The starting design was a 125-residue nanobody against a putative pterin-4-alpha-carbinolamine dehydratase from Flavobacteriia. All structures and binding changes here came from a computational model assessing predicted interfaces, with nothing measured.

Target: MEKLTEVQIAEKLKALPHWTFADGYLVSTFQFNDFKECFSAMSRIAFECESHGHHPDWSNRYNRLLIKLITHDAKGVTQKDFDLAGSIEECMISKG

Starting nanobody: QVQLVESGGGSVQAGGSLRLSCAASGKTEDIIEMGWFRQAPGKEREGVAALIVGFGVTYYADSVKGRFTVSLDNAKNTVYLQMNSLKPEDTALYYCAAAKRPVNLASWNRKADYWGQGTQVTVSA

Backbone model:
């Protein structure tokens, strides 16, 4: 999987309005009602990660989840990161 | 509801510095991103800098990177924009914005949930 250029990343981000590119990562944050809902969301996301064979650098603080995506083997953002970001967004929409 | 009030604008010579403040009030616990945007006469509004509340992640437009710093004082619910090495091209009306989800600077167009009224920055040659 090849590292995307910044121009390519900017174009693909048009489809992901709540994600941005910062410090070499694709980044977003989610807020939930409480820790239980945040952890439940993390569990659902974990299943998506296993399905994709691709995993985030992420941090959770109470009801907030910071997600950072990168493809380490490519030393940058690739289509794998965008595919996973899309699945994460769909996962959050279907759960409501 | 959230209200945003900017302050700290003014006139300065090129090479100078200004610090903008944006005080947030109201139901601020839902805000996860705050940022600064600007609009120069005859130009479209553009993103300048933003930060994700609580995680220390910041973003900057290429044109201001290395010169501007965005920061947050959680105790005061106030976001700051420190502007150094100012250029005449930085002259604009500067707006504070806040969002319930991160807003891509390039995809700016309707994703911020709250906006301030703006504070003018004028940089003389």
């Amino acid at each position: 999987m090849e590292k995307l250029t910044e121009v390519q990343i900017a174009e693909k981000l048009k489809a992901l309005p709540h994600w941005t590119f910062a410090d070499g990562y694709l980044v977003s944050t989610f807020q939930f009602n409480d820790f239980k809902e945040c952890f439940s969301a993390m569990s659902r996301i974990a299943f998506e990660c296993e399905s994709h064979g691709h995993h985030p650098d992420w941090s959770n603080r109470y009801n907030r989840l910071l997600i950072k995506l990168i493809t380490h083997d490519a030393k940058g953002v690739t289509q794998k990161d965008f595919d996973l970001a899309g699945s994460i967004e769909e996962c959050m929409i279907s759960k409501g | 509801q959230v209200q945003l009030v900017e302050s700290g604008g003014g006139s300065v010579q090129a090479g100078g510095s200004l610090r903008l403040s944006c005080a947030a009030s109201g139901k601020t616990e839902d805000i996860i991103e705050m940022g600064w945007f600007r609009q120069a006469p005859g130009k479209e509004r553009e993103g300048v800098a933003a930060l994700i509340v609580g995680f220390g992640v910041t973003y900057y437009a290429d044109s201001v990177k290395g010169r501007f710093t965005v920061s947050l004082d959680n105790a005061k619910n106030t976001v700051y924009l420190q502007m150094n090495s100012l250029k005449p091209e930085d002259t604009a009306l500067y707006y504070c914005a806040a969002a319930k989800r991160p807003v891509n600077l390039a995809s700016w167009n309707r994703k911020a949930d709250y906006w301030g009224q703006g504070t003018q920055v004028t940089v003389s040659a």

Residues are numbered sequentially along each chain, without an antibody scheme. The binder's CDR1 and CDR2 lay against target strands around Thr29 and Arg64, while CDR3 reached the target loop around Pro17 and His18. Each mutant was built from and compared with the reference, the best design so far.

## Mutant 1: I31V, R101K

Ile31 in CDR1 made a backbone hydrogen bond to target Arg64. Arg101 in CDR3 touched target His18 and Phe30, hydrogen-bonded to Ser28 and the Thr29 backbone, and formed a salt bridge with Glu89. The variant was predicted to perform worse than the reference. It had no reliable pose, so neither of these conservative mutations could be singled out.

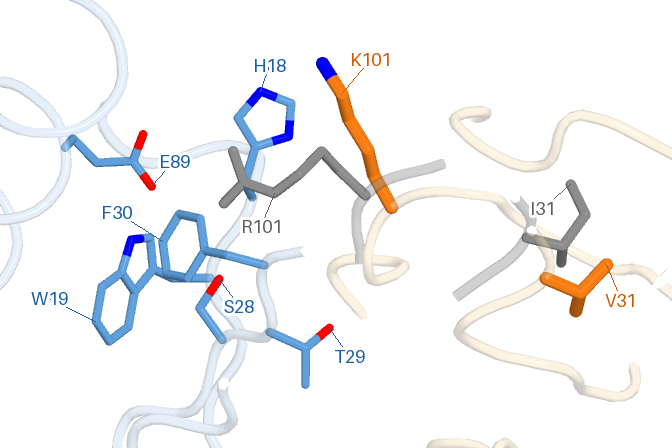
R101K and I31V with target His18, Ser28, Thr29 and Glu89, showing old side chains in gray, new ones in orange and target residues in blue. Each close-up shows one of several predicted models, with close polar atoms joined by dashes; the discussion ignores those that don't recur across predictions.

## Mutant 2: E29S, F55S

Glu29 in CDR1 made a backbone hydrogen bond to target Arg64. Phe55 in CDR2 rested against target Thr29, Ser59, Arg61, Arg64, Leu65 and Leu66. The pair produced much weaker predicted binding, and the complex could not be modelled with confidence. Removing so well surrounded a ring was the likelier cause, though it was not isolated.

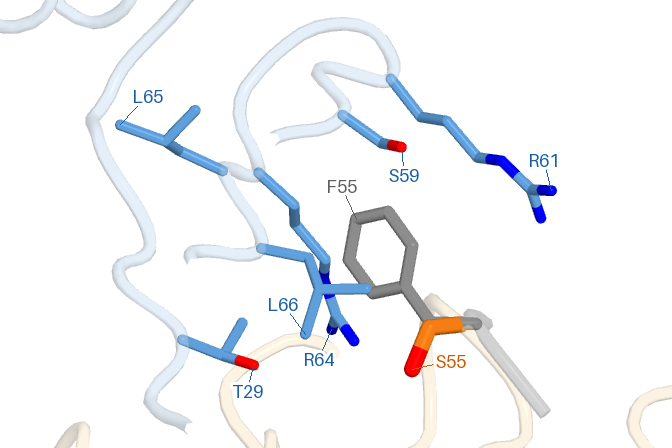
F55S laid onto the reference pose, with target Arg61, Arg64 and Leu66.

## Mutant 3: I31D, I32E, F55V

Alongside Ile31 and Phe55, this mutant replaced Ile32 in CDR1, which lay against target Thr29, Gln31 and Arg64. Predicted affinity was sharply lowered, and no dependable pose emerged. Valine may have been too small to replace the ring, and the new acids may have been costly to bury.

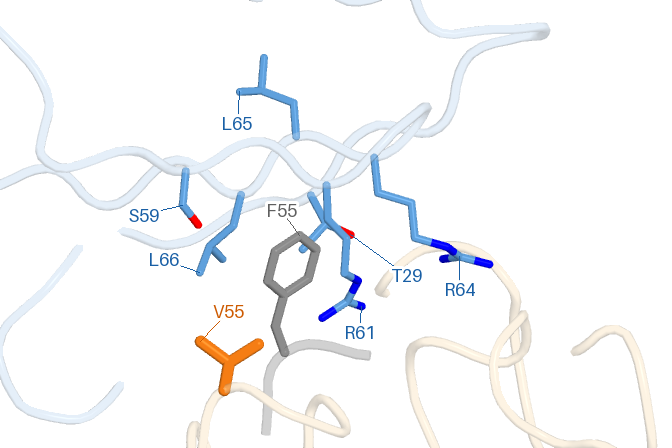
F55V with target Arg61, Arg64 and Leu66.

## Mutant 4: P102M, S107A

In CDR3, Pro102 made a backbone hydrogen bond to target His18 and touched Ser28 and Thr29, while Ser107 grazed target Pro17. After these mutations, predicted affinity was higher, and the mutant became the reference.

Met102 kept proline's contacts and also reached target Thr20 and Val27, and Ala107 settled against target Pro17. The added nonpolar packing apparently outweighed the loss of Arg101's hydrogen bonds and of Phe55's contact with target Thr29. Neither mutation was tested alone.

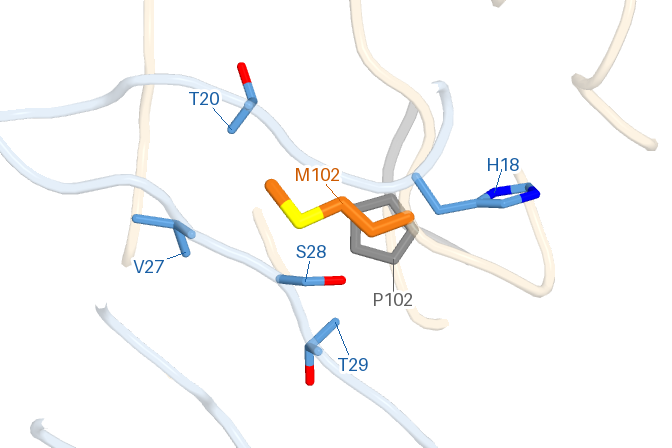
P102M with target His18, Thr20, Val27, Ser28 and Thr29.

## Mutant 5: I32Y, Y59L

Ile32 touched target Thr29, Gln31 and Arg64, and Tyr59 in CDR2 covered target Thr20 and Ala22. Modelled binding was diminished. Tyr32 no longer reached target Thr29, Leu59 missed target Ala22, and the Ile31 backbone bond disappeared. The new shapes probably fitted the strand surface less well, despite some contacts gained elsewhere.

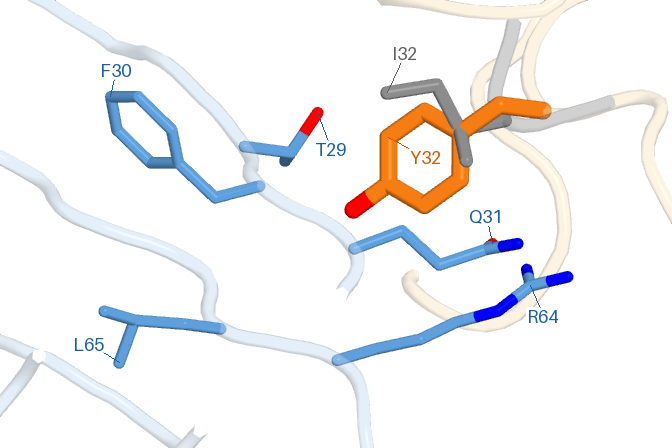
I32Y with target Thr29, Gln31 and Arg64.

## Mutant 6: V57P, R101A, V103L

Val57 in CDR2 sat on target Leu66, Arg101 engaged target His18 and Glu89, and Val103 in CDR3 skimmed target Pro17 and His18. The variant performed far worse than the reference in the prediction.

Pro57 and Leu103 made the same contacts as before, but Ala101 lost the salt bridge and scarcely reached target His18. The binder's Gly54 also lost its backbone bond to target Arg61. Shortening residue 101 was a plausible cause, though unproven.

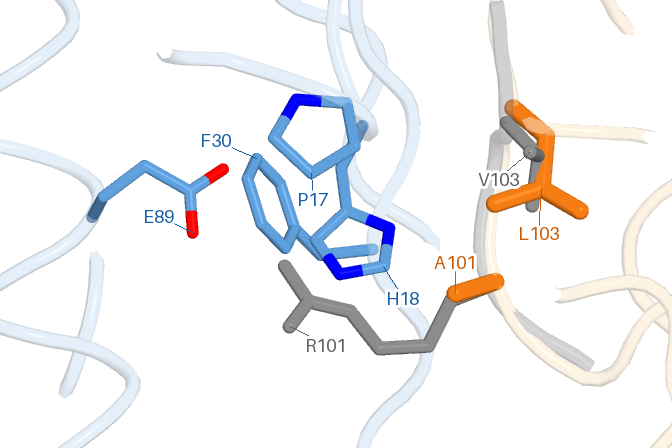
R101A and V103L with target Pro17, His18 and Glu89.

## Mutant 7: F55K

Phe55 lay among target Ser59, Arg61, Arg64, Leu65 and Leu66. Lysine produced much weaker computed binding and no credible pose. This single mutation showed that the position mattered, probably because lysine both removed the flat ring and brought positive charge near two target arginines.

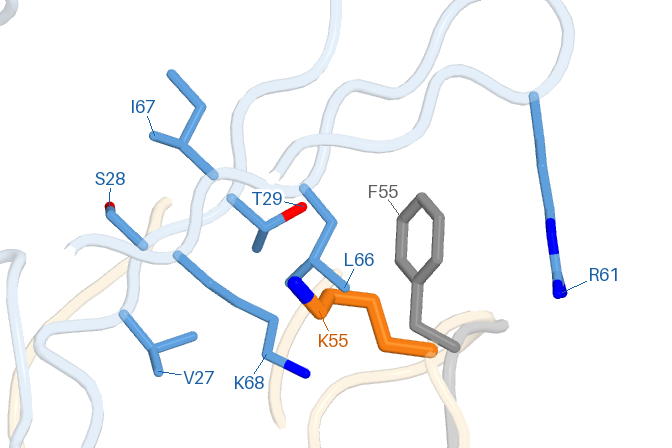
F55K laid onto the reference pose, with target Thr29, Arg61 and Leu66.

## Mutant 8: M102Y

Met102 touched target Thr20, Val27, Ser28 and Thr29, with its backbone bonded to His18. Predicted affinity fell steeply, and the binder's placement became uncertain. A site that had accepted compact proline and flexible methionine probably lacked room for a large, rigid ring.

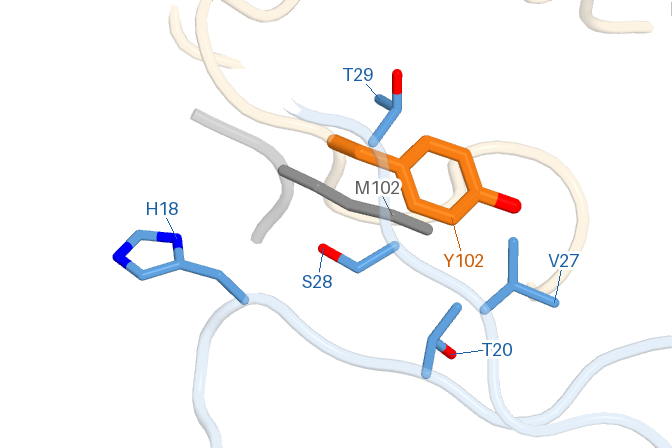
M102Y with target His18, Thr20, Val27, Ser28 and Thr29.

## Mutant 9: I31S

Ile31 met target Arg64 through its backbone. After the mutation, expected affinity was about the same. Ser31 only brushed that arginine, while the binder's Arg101 and Met102 picked up contacts with target Phe30 and Trp19, respectively. The isoleucine side chain seemed to contribute little.

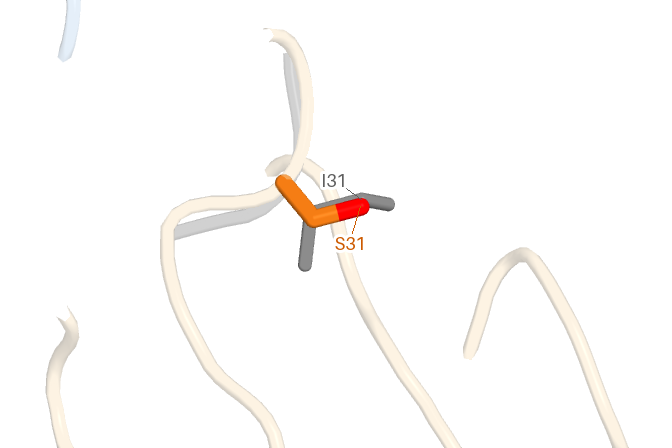
I31S, with no target residue near enough to draw.

## Mutant 10: F55Y

This mutation added a hydroxyl to the Phe55 ring, in its site beside target Arg61 and Arg64. Predicted binding was preserved. Tyr55 kept target Arg61, Arg64 and Leu66, and traded contacts with Ser59 and Leu65 for a hydrogen bond to the Arg64 backbone. Set against serine, valine and lysine, this suggested a need for an aromatic ring, which can stack against arginine.

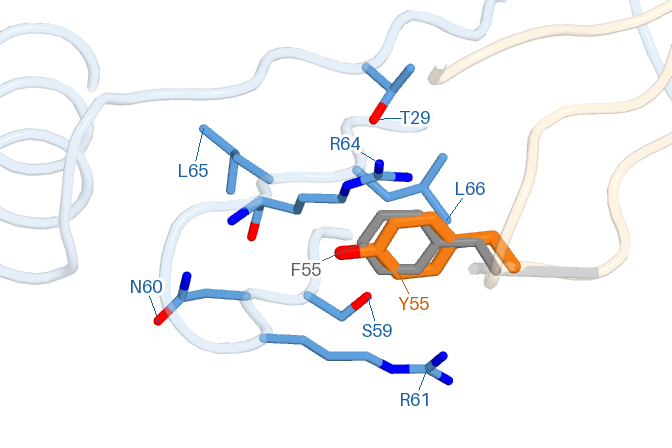
F55Y with target Arg61, Arg64 and Leu66.

## Mutant 11: V103Y

Val103 made only glancing contact with target Pro17 and His18. The variant was predicted to perform far better than the reference, and replaced it.

Tyr103 packed against target His18, and the binder's Asp30 gained a backbone hydrogen bond to target Gln31. Met102 lost target Val27, and Lys111 lost target Pro17. The broad ring likely covered the histidine in a way that valine and leucine had not.

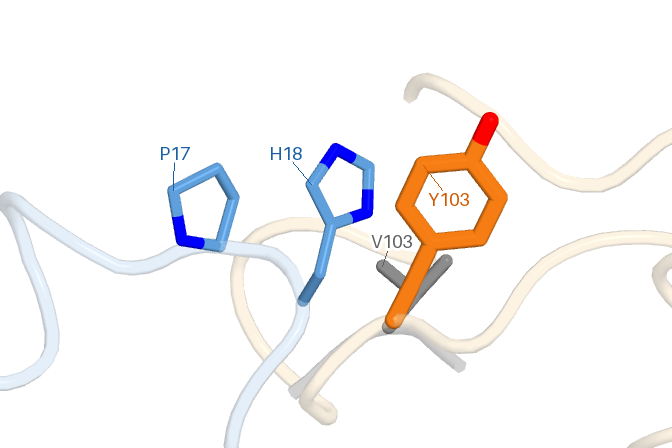
V103Y with target Pro17 and His18.

## Mutant 12: I31Y, I32W, N104F

Ile31 and Ile32 both met target Arg64. Asn104 in CDR3 hydrogen-bonded to the backbone of target Leu16, Pro17 and Trp19, and packed on Pro17 and Thr20. The three mutations produced far weaker predicted binding, with no trustworthy pose. Phenylalanine could not supply asparagine's side-chain hydrogen bonds, and any of the new rings may have crowded the interface.

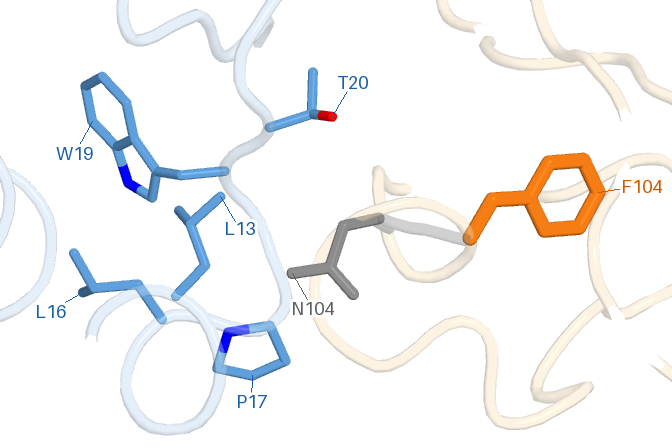
N104F laid onto the reference pose, with target Leu16, Pro17, Trp19 and Thr20.

## Mutant 13: E29S, R101K

Glu29 had its backbone bond to target Arg64, and Arg101 contacted target His18 and Glu89. Computed affinity was neither raised nor lowered appreciably.

Ser29 kept the backbone bond. Lys101 stayed on target His18 without the salt bridge, suggesting that a long side chain mattered more than the charge pair. Why Mutant 1, which also carried R101K, had fared worse remained unclear.

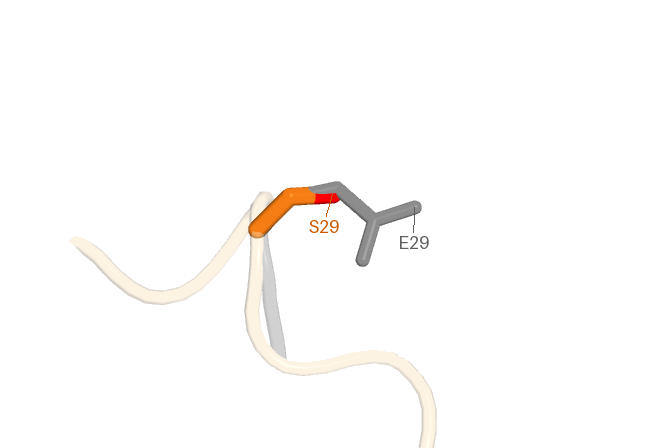
E29S, with no target residue near enough to draw.

## Mutant 14: V57P, W108M, R110K

Val57 touched target Leu66, whereas Trp108 and Arg110 in CDR3 had no lasting target contact. After these mutations, predicted affinity was higher, and this became the reference.

Pro57 stayed on target Leu66, and Met108 and Lys110 remained off the interface. Tyr59 regained contact with target Ala22, while Asp30 lost its bond and Ile32 left target Thr29. These contacts did not explain the gain. Proline may have stiffened CDR2, but it had also been present in the much poorer Mutant 6.

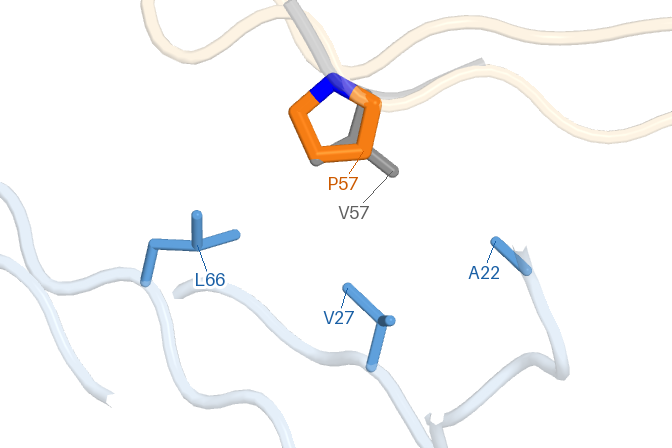
V57P with target Ala22, Val27 and Leu66.

## Mutant 15: D30Q, N104G

Asp30 in CDR1 just brushed target Gln31, while Asn104 was hydrogen-bonded into the target loop from Leu16 to Trp19. Modelled binding was greatly diminished.

Gln30 behaved like the aspartate, but Gly104 lost all the hydrogen bonds, and Ala107 came away from target Pro17. Asn104 probably anchored CDR3, although it was never mutated alone.

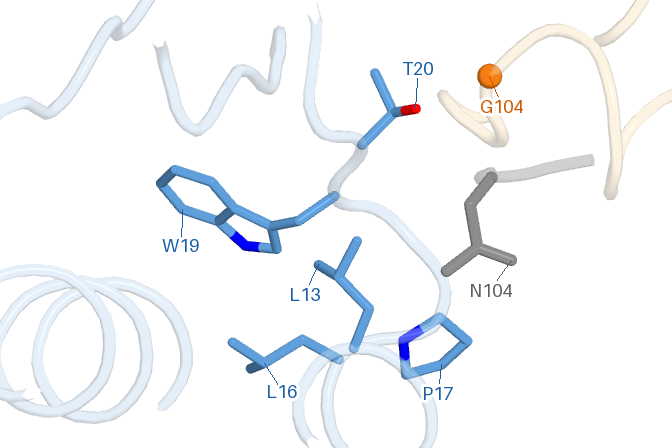
N104G with target Leu16, Pro17, Trp19 and Thr20.

## Mutant 16: A99S, A106D

Ala99 and Ala106, both in CDR3, made no steady contact with the target. The variant was predicted to perform on par with the reference. Ile32 recovered its contact with target Thr29, but neither new residue engaged the target, which probably explained the tolerance for polar groups.

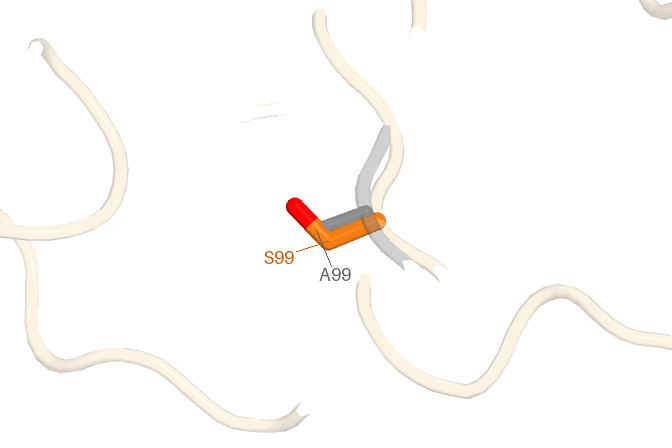
A99S, with no target residue near enough to draw.

## Mutant 17: E29S, A106D

In this reference, neither Glu29 nor Ala106 touched the target consistently. The pair left computed binding essentially unaltered. Ser29 and Asp106 also stayed clear, so moving a negative charge between these sites seemed to matter little.

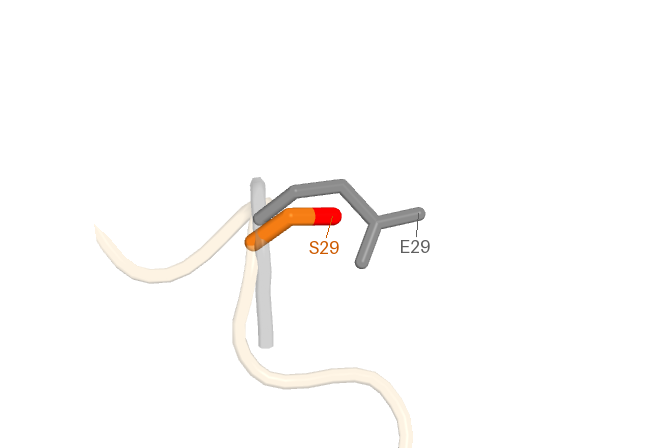
E29S, with no target residue near enough to draw.

## Mutant 18: I52S

Ile52 in CDR2 packed against target Thr29. Predicted affinity was lowered. Ser52 hardly reached the threonine, Pro57 shifted from target Leu66 to Val27, and Tyr59 lost target Ala22, although Arg101 regained its salt bridge. Isoleucine's nonpolar bulk probably helped seat CDR2 on the strands.

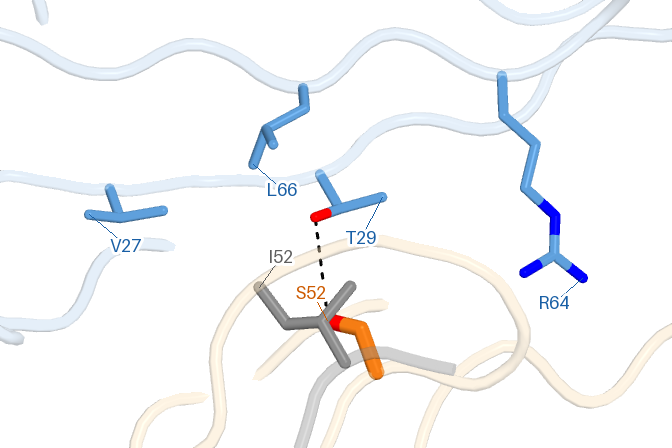
I52S with target Val27, Thr29, Arg64 and Leu66.

## Mutant 19: E29S

Glu29 had no persistent target contact. After this mutation, expected affinity was about the same, and Ser29 merely grazed target Gln31. This neutral result, on a later reference, supported F55S as the main cause of the drop in Mutant 2.

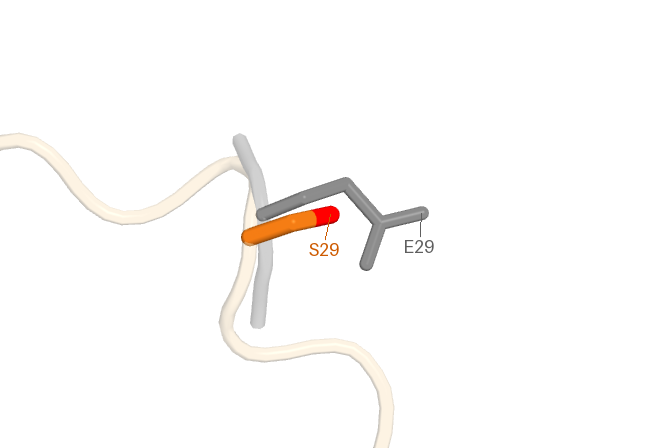
E29S, with no target residue near enough to draw.

## Final design

The best design was Mutant 14, carrying V57P, P102M, V103Y, S107A, W108M and R110K. It had a confidently modelled interface and was predicted to bind far better than the start.

Final nanobody: QVQLVESGGGSVQAGGSLRLSCAASGKTEDIIEMGWFRQAPGKEREGVAALIVGFGPTYYADSVKGRFTVSLDNAKNTVYLQMNSLKPEDTALYYCAAAKRMYNLAAMNKKADYWGQGTQVTVSA

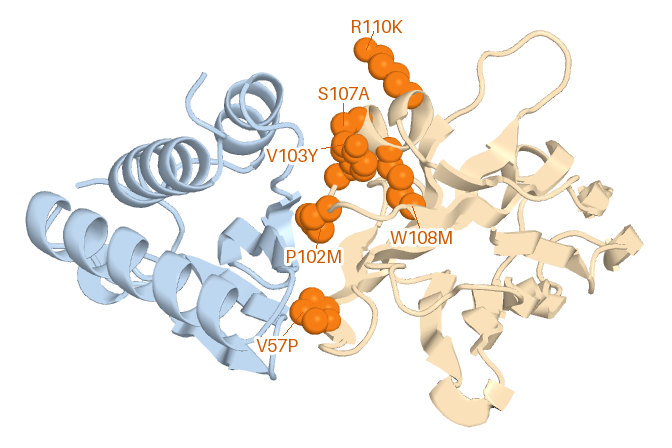
The whole final complex, with the target in pale blue, the binder in pale orange and side chains that differ from the start as orange spheres.

## What the target wanted

On the target's strands, the predictions favored phenylalanine or tyrosine at binder position 55, against target Arg61, Arg64 and Leu66, and a bulky nonpolar residue at binder position 52, on target Thr29. The binder's Val53 and Gly54 added backbone bonds to those arginines. Keeping its Ile32 and Tyr59 looked prudent, though neither was changed alone.

At the target loop, the predictions favored an aromatic ring at binder position 103 against target His18, the clearest single gain. Evidence from combined mutations also supported flexible methionine at 102, asparagine at 104 to bond with the target backbone, a long arginine or lysine at 101, and alanine at 107.

The predictions disfavored small or positively charged residues at binder position 55, serine at 52, tyrosine at 102 and, less certainly, alanine at 101 or loss of Asn104. Binder positions 29, 31, 99 and 106 accepted small polar residues without predicted benefit.